Researcher: The target is a DUF4351 domain-containing protein from Nocardia.

Target sequence: MNFSAEVCPFEEADEYRAEGHAQGRIIQAAQNVLTVLTSRRLELSAQQREQLAACTDLDQLEAWLLQAVTATSADELFG

Starting nanobody: QVQLVESGGGLVQAGGSLKVSCAASGRFFSDMDLAWFRQAPGKEREFVSGIRSDGSTKYADSVKGRFTISRDNTKNTVSLQMDSLKPEDTAVYYCAARQGNDFDISEEGLYLYWGQGTQVTVSS

Computed backbone of the complex, before any changes:
């Protein structure tokens, strides 16, 4: 039983799944930053919350997470 | 990125009903916790109702028995059916989302994504 060579739904599904998995990691990383900041009672301005929500750079999000552990204000992360 | 858009707000007489809805962009909706918050003029924003990714719900005491939250993961929507409306329910209603977690669903500070709000006005 053969699949059509012109349409390979498994390859498209794998790319869709991989893209979704990467985006899910970004969303979770941003949530982690927010959770640490909130648990430490460091308030974010609306602009800072939007900056965090819009970020798609995992390295940046990880750097913010480390900063959130020791920061004295949200400005220290976002300026 | 998750974007949220509320709709369905308006003017209604006391004792009436209204349904507000929130459409979410993206493909992560089924993994998210969703909530409605509201803010009346001159007051702080307060939790109204939330629904977790697993479907479990929570309501503020002031709306229990009158409001019903529901979600549709195929349409990426969360809705709040508001019955027996009172003038004190007048507020801007905000849809909010967060990645699903075990923290209290009413914790406003844990919601990263917010809509612009929809006005609900209940006349006496």

Modeller: Every structure and every verdict on binding here comes from a prediction, not a measurement.

Researcher: Numbering sequentially along each chain, the first step is Arg98Asn in the binder's CDR3, where arginine only grazes target Gln31. What happens?

Modeller: The predicted effect is negative, so the starting design remains our reference, the best so far. Asparagine grazes Gln31 too, and the contacts don't explain the loss.

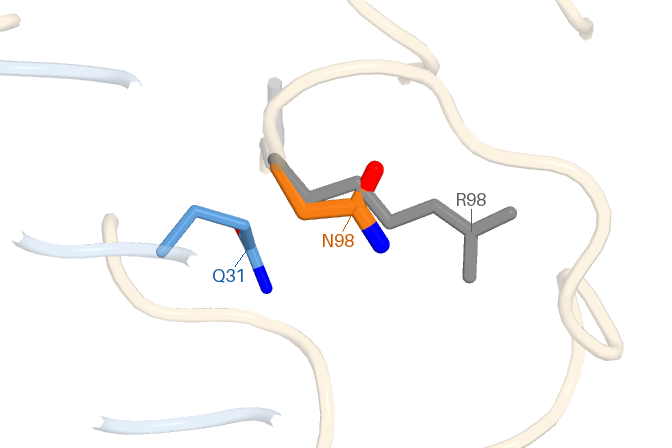
Arg98Asn beside target Gln31, with the old side chain gray, the new one orange and the target's residues blue. Dashes in these pictures mark polar contacts in a single prediction; the discussion ignores those that don't recur across predictions.

Researcher: What about Asp31Asn + Gly109Glu? Binder Asp31, in CDR1, has no lasting target contact, while Gly109 in CDR3 makes a backbone hydrogen bond to target Thr38.

Modeller: The pair has a positive predicted effect and joins the reference. Asn31 still lacks a steady partner, and the Glu109 backbone bonds to target Arg49. Contacts also shift elsewhere, with binder Val2 reaching target Ile27. An acid near Arg49 may help, but neither mutation is tested alone.

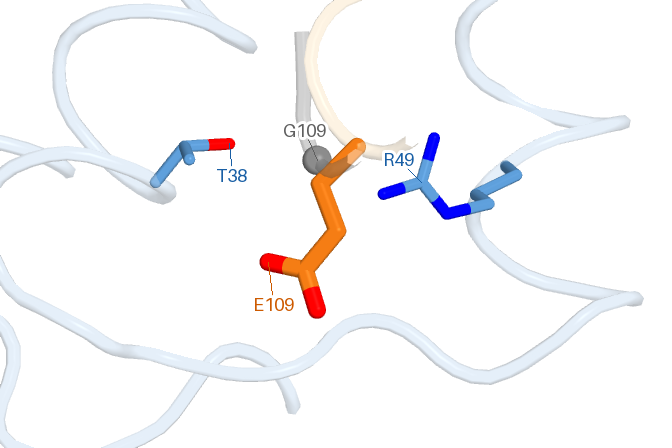
Gly109Glu with target Thr38 and Arg49.

Researcher: Arg98Pro returns to the arginine that brushes target Gln31. How does proline fare?

Modeller: Its predicted effect is strongly negative. Proline rests against target Ile27, but binder Met32 loses that residue, and binder Gln99 loses its packing on target Gln28 and its backbone bond to Gln31. Proline's constrained backbone probably reshapes the start of the loop.

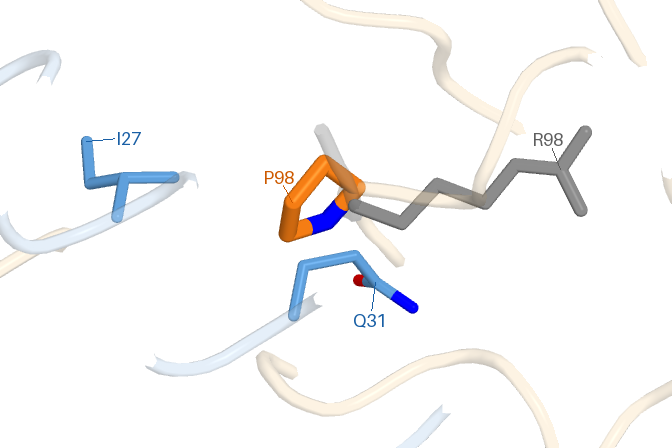
Arg98Pro with target Ile27 and Gln31.

Researcher: At the end of CDR3, Tyr113 lies against target Ile27 and Ala53. What does Tyr113Arg do?

Modeller: The predicted effect is strongly negative. Arginine only skims Ala53 and leaves Ile27, although binder Leu112 gains contact with target Arg49. A flexible, charged side chain seems a poor substitute for a ring spanning two nonpolar residues.

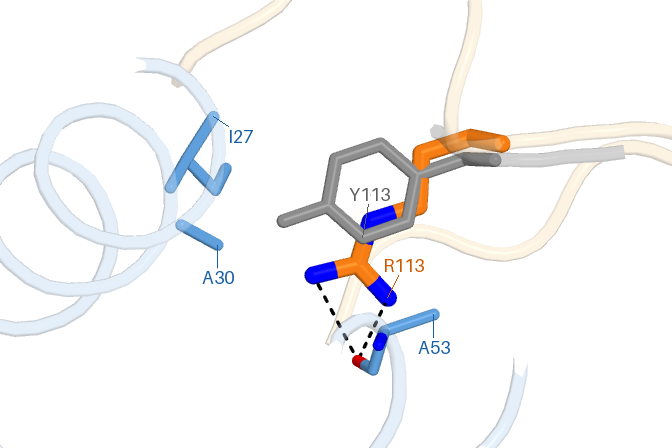
Tyr113Arg with target Ile27, Ala30 and Ala53.

Researcher: Its neighbour Leu112 nestles among target Ala30, Leu34, Leu52 and Ala53. And Leu112Tyr?

Modeller: A large negative effect is predicted. The nanobody can no longer be placed reliably, so there are no new contacts to read. Tyrosine may be too long and rigid for this hydrophobic pocket between helices.

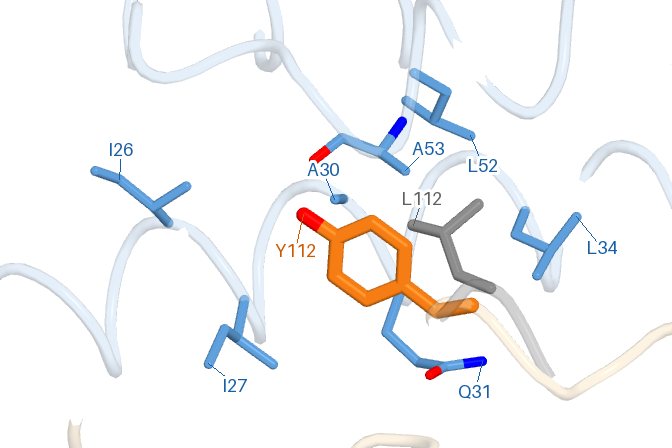
Leu112Tyr laid onto the reference pose, among target residues including Ala30, Leu34, Leu52 and Ala53.

Researcher: Next is Gly26Lys + Tyr111Asp. Gly26 in CDR1 lightly touches target Gln23, and Tyr111 in CDR3 brushes target Leu34 and Arg49.

Modeller: Together their predicted effect is strongly negative, and the binding orientation becomes uncertain. Aspartate might be unwelcome beside the hydrophobic pocket, or lysine might disturb CDR1, but this step can't separate the two.

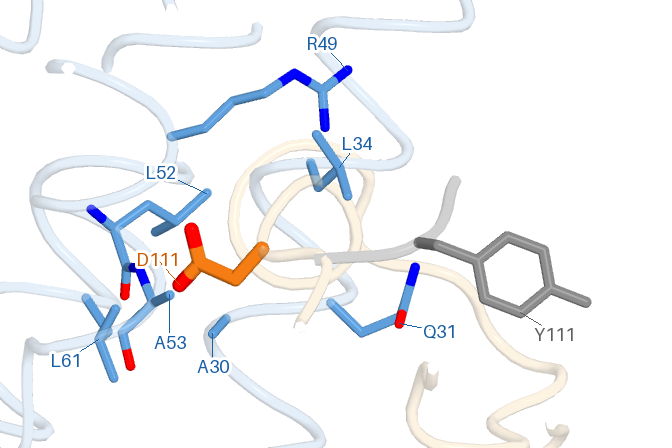
Tyr111Asp laid onto the reference pose, near target residues including Leu34 and Arg49.

Researcher: And Gly26Ala + Glu109Asp? The glycine grazes target Gln23, and the glutamate's backbone bonds to target Arg49.

Modeller: The predicted effect is neutral, so the reference stays. Both contacts survive. That is plausible, since alanine adds little bulk, and aspartate keeps the charge while offering the same backbone for the bond.

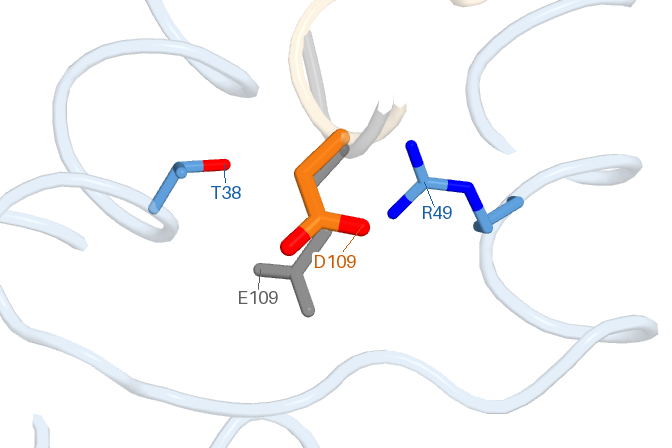
Glu109Asp with target Thr38 and Arg49.

Researcher: Gln99 in CDR3 sits against target Gln28 and Gln31, with a backbone bond to the latter. What comes of Gln99Phe?

Modeller: That mutation has a negative predicted effect. Phenylalanine keeps those contacts and adds target Ile27. Among other shifts, binder Met32 loses Ile27 and binder Phe28 loses its backbone bond to target Gln23. The ring may gain its place at some cost to CDR1.

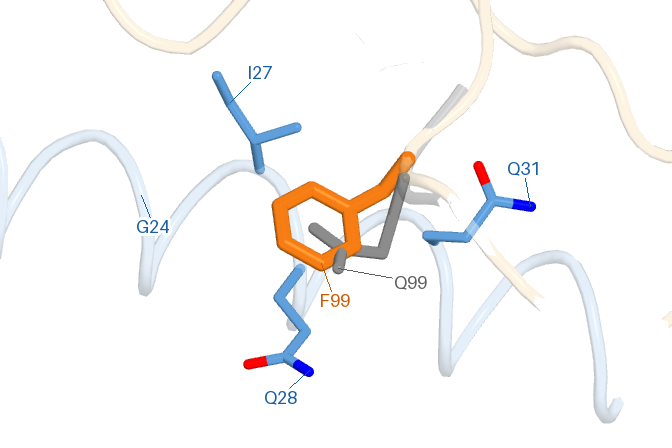
Gln99Phe with target Gly24, Ile27, Gln28 and Gln31.

Researcher: How about Tyr113Ser, replacing the ring that covers target Ile27 and Ala53?

Modeller: The effect is predicted to be strongly negative. Serine makes no stable target contact, and binder Val2 also loses Ile27. Serine still has a hydroxyl, which suggests that tyrosine's value lies in its reach and aromatic surface.

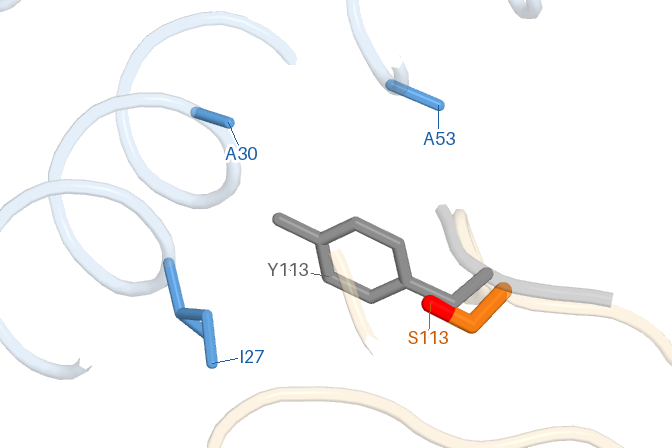
Tyr113Ser with target Ile27, Ala30 and Ala53.

Researcher: Consider Arg27Val + Tyr113Ile. Arg27 in CDR1 lies against target Tyr16 and hydrogen-bonds to it, while Tyr113 contacts target Ile27 and Ala53.

Modeller: Here the predicted effect is strongly negative. Valine touches target Tyr16 and Gly20 and keeps a backbone bond to Gln23, but the bond to Tyr16 goes. Ile113 finds no steady partner. Either mutation could contribute, though hydrophobicity alone seems insufficient to keep position 113 engaged.

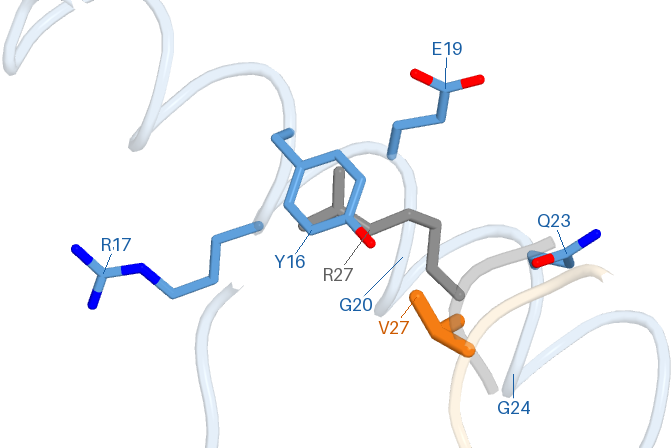
Arg27Val with target residues including Tyr16, Gly20 and Gln23.

Researcher: What does Tyr113Trp do at that same contact with target Ile27 and Ala53?

Modeller: Its predicted effect is positive, and it enters the reference. Tryptophan keeps both contacts, adds target Ala30 and hydrogen-bonds to the backbone of Ala53. The larger ring probably covers the nonpolar patch more fully, while its NH supplies a donor.

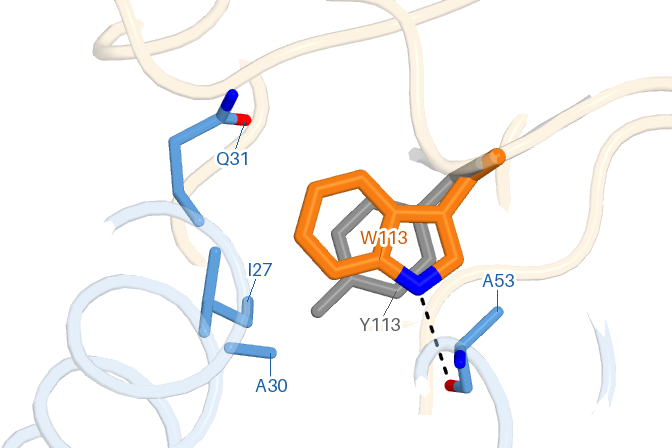
Tyr113Trp with target Ile27, Ala30, Gln31 and Ala53.

Researcher: Next comes Gln99Leu + Leu110Ile. Gln99 contacts target Gln28 and Gln31, now with hydrogen bonds to both. Leu110, also in CDR3, touches target Thr38 and bonds to Gln31 through its backbone.

Modeller: A neutral effect is predicted, and neither is kept. Leu99 adds target Ile27, Ile110 adds target Leu34 and Thr35, and both backbone bonds persist. However, the bond to Gln28 disappears and binder Trp113 loses target Ala30, so gains and losses may cancel.

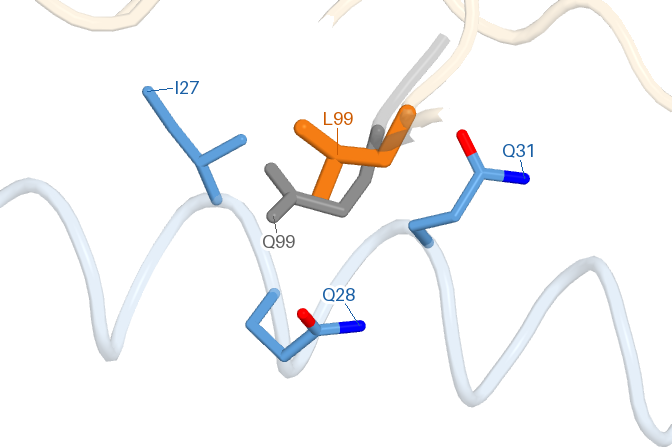
Gln99Leu with target Ile27, Gln28 and Gln31.

Researcher: And Leu110Arg + Leu112Phe? Leu110 meets target Gln31 and Thr38, and Leu112 occupies the pocket of target Ala30, Leu34, Leu52 and Ala53.

Modeller: The predicted effect is strongly negative, with no dependable arrangement of the complex. Crowding by phenylalanine would match the tyrosine result at 112, although the new charge at 110 may contribute.

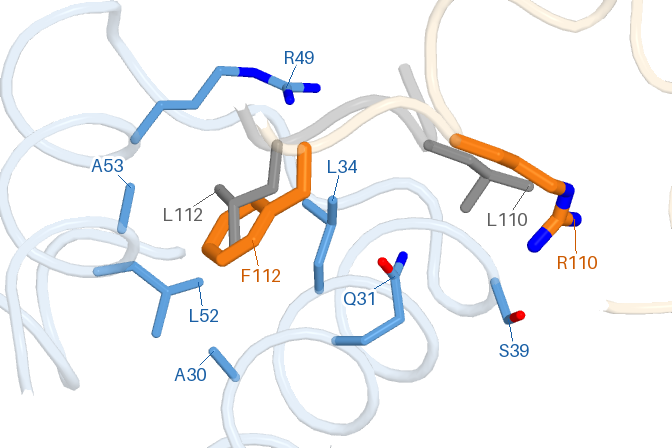
Leu110Arg + Leu112Phe with target residues including Ala30, Leu34, Leu52 and Ala53.

Researcher: What about Phe28Thr + Gln99Trp? Binder Phe28, in CDR1, leans on target Ile27, and Gln99 packs and bonds with target Gln28 and Gln31.

Modeller: This pair's predicted effect is positive, making it the new reference. Trp99 spreads across target Gly24, Ile27, Gln28 and Gln31, giving up the bond to Gln28 but keeping the backbone bond to Gln31. Thr28 touches target Gln23 and Ile27. Glycine leaves room on the helix for a broad ring, and a smaller residue at binder 28 may help accommodate it. That could explain why phenylalanine alone at 99 does worse, but neither mutation can take sole credit.

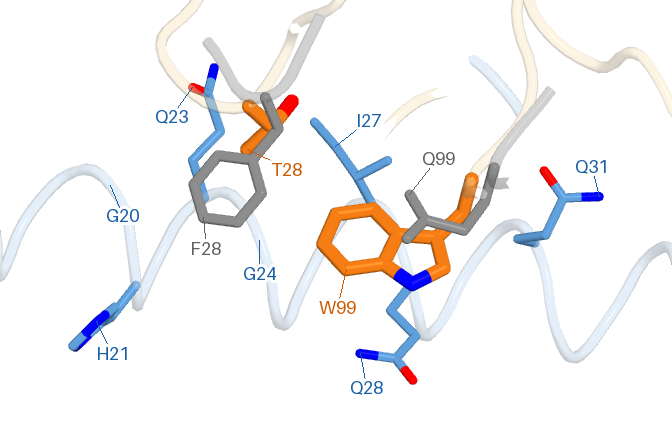
Phe28Thr + Gln99Trp with target residues including Gln23, Gly24, Ile27, Gln28 and Gln31.

Researcher: Now Arg27Ser + Leu110Tyr. Arg27 lies on target Tyr16 and Gly20, with a salt bridge to Glu19 and a backbone bond to Gln23. Leu110 contacts target Thr35 and Thr38, with its backbone bonded to Gln31.

Modeller: The predicted effect is neutral, leaving the reference unchanged. Serine keeps only the backbone bond but adds another hydrogen bond to Gln23. Tyrosine preserves leucine's contacts and bonds to target Ser39. Both positions may be tolerant, or one change may offset the other.

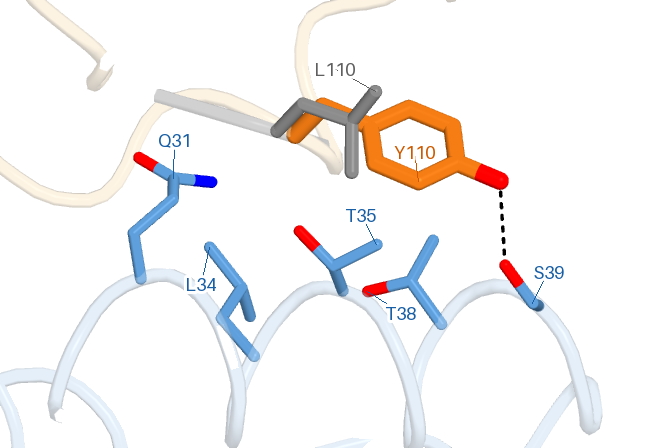
Leu110Tyr with target Gln31, Leu34, Thr35, Thr38 and Ser39.

Researcher: What does Leu112Ile do among target Ala30, Leu34, Leu52 and Ala53?

Modeller: It has a strongly negative predicted effect, and the nanobody has no trustworthy placement. Isoleucine matches leucine in size and is similarly hydrophobic, but branches closer to the backbone. The pocket, or the loop presenting the residue, apparently depends on shape.

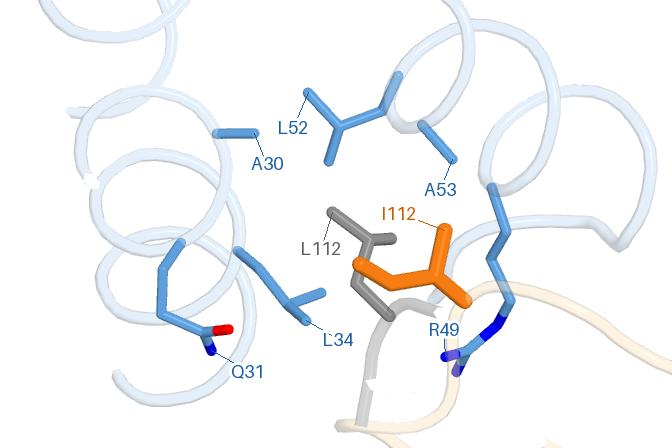
Leu112Ile with target residues including Ala30, Leu34, Leu52 and Ala53.

Researcher: Leu110His + Leu112Trp changes both the leucine on target Thr35 and Thr38 and the one in that pocket. How does it fare?

Modeller: The predicted effect is negative and large, with the complex too uncertain to assign contacts. Tryptophan probably overfills the pocket, while histidine's share is unknown.

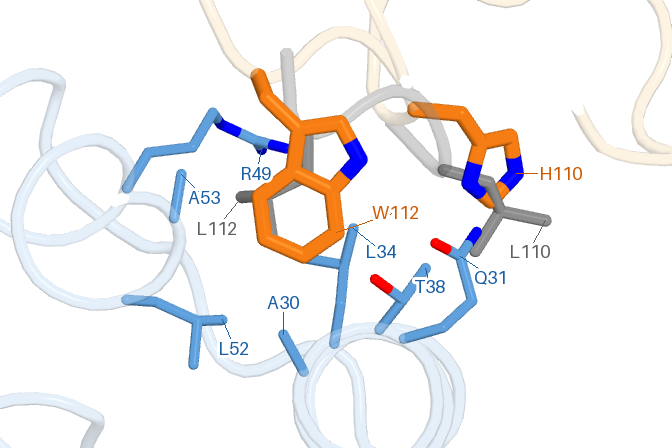
Leu110His + Leu112Trp with target residues including Leu34, Thr38, Leu52 and Ala53.

Researcher: And Trp99Leu + Leu112Phe? Trp99 covers target Gly24, Ile27, Gln28 and Gln31, and Leu112 sits in its pocket.

Modeller: Once more a strongly negative effect is predicted, without a reliable pose. Less coverage at 99 may matter, but every variant replacing Leu112 ends this way, making it the likelier cause.

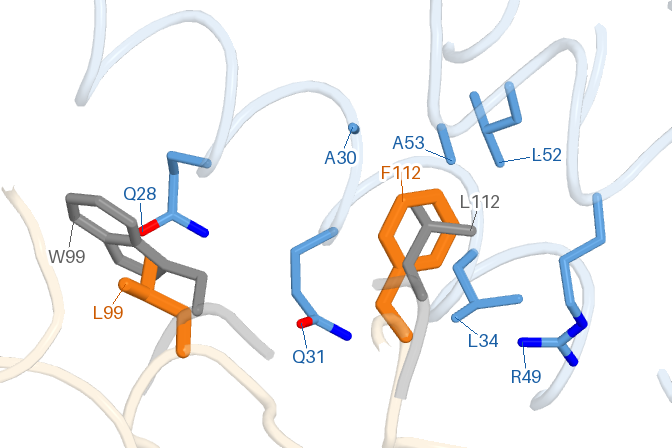
Trp99Leu + Leu112Phe with target residues including Gln28, Gln31, Leu34 and Leu52.

Researcher: Which design is best overall?

Modeller: The one carrying Phe28Thr + Asp31Asn + Gln99Trp + Gly109Glu + Tyr113Trp. Its predicted binding is far better than the start's, and its interface is modelled with confidence.

Final nanobody: QVQLVESGGGLVQAGGSLKVSCAASGRTFSNMDLAWFRQAPGKEREFVSGIRSDGSTKYADSVKGRFTISRDNTKNTVSLQMDSLKPEDTAVYYCAARWGNDFDISEEELYLWWGQGTQVTVSS

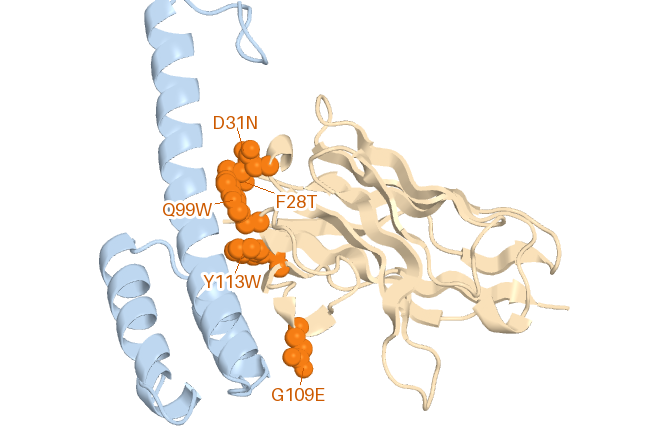
The final complex, with the target pale blue, the binder pale orange and side chains that differ from the start as orange spheres.

Researcher: So what does this target want from a binder?

Modeller: The predictions favor a CDR3 that fits closely against the target's helices. The clearest preferences are leucine at binder 112, among target Ala30, Leu34, Leu52 and Ala53, and an aromatic residue at 113, with tryptophan ahead of tyrosine. They also favor Trp99 paired with Thr28 around target Ile27, and Glu109 paired with Asn31.

Backbone hydrogen bonds run from binder 99 and 110 to target Gln31, and from binder 109 and 111 to target Arg49. There appears to be some latitude for aspartate at 109, isoleucine or tyrosine at 110 and serine at 27, though each is seen only in a pair.

The predictions argue against replacing Leu112, even with isoleucine, removing the ring at 113, putting phenylalanine alone at 99, or combining Lys26 with Asp111. They also favor keeping Arg98 over asparagine or proline, so a residue with little target contact is not necessarily free to change.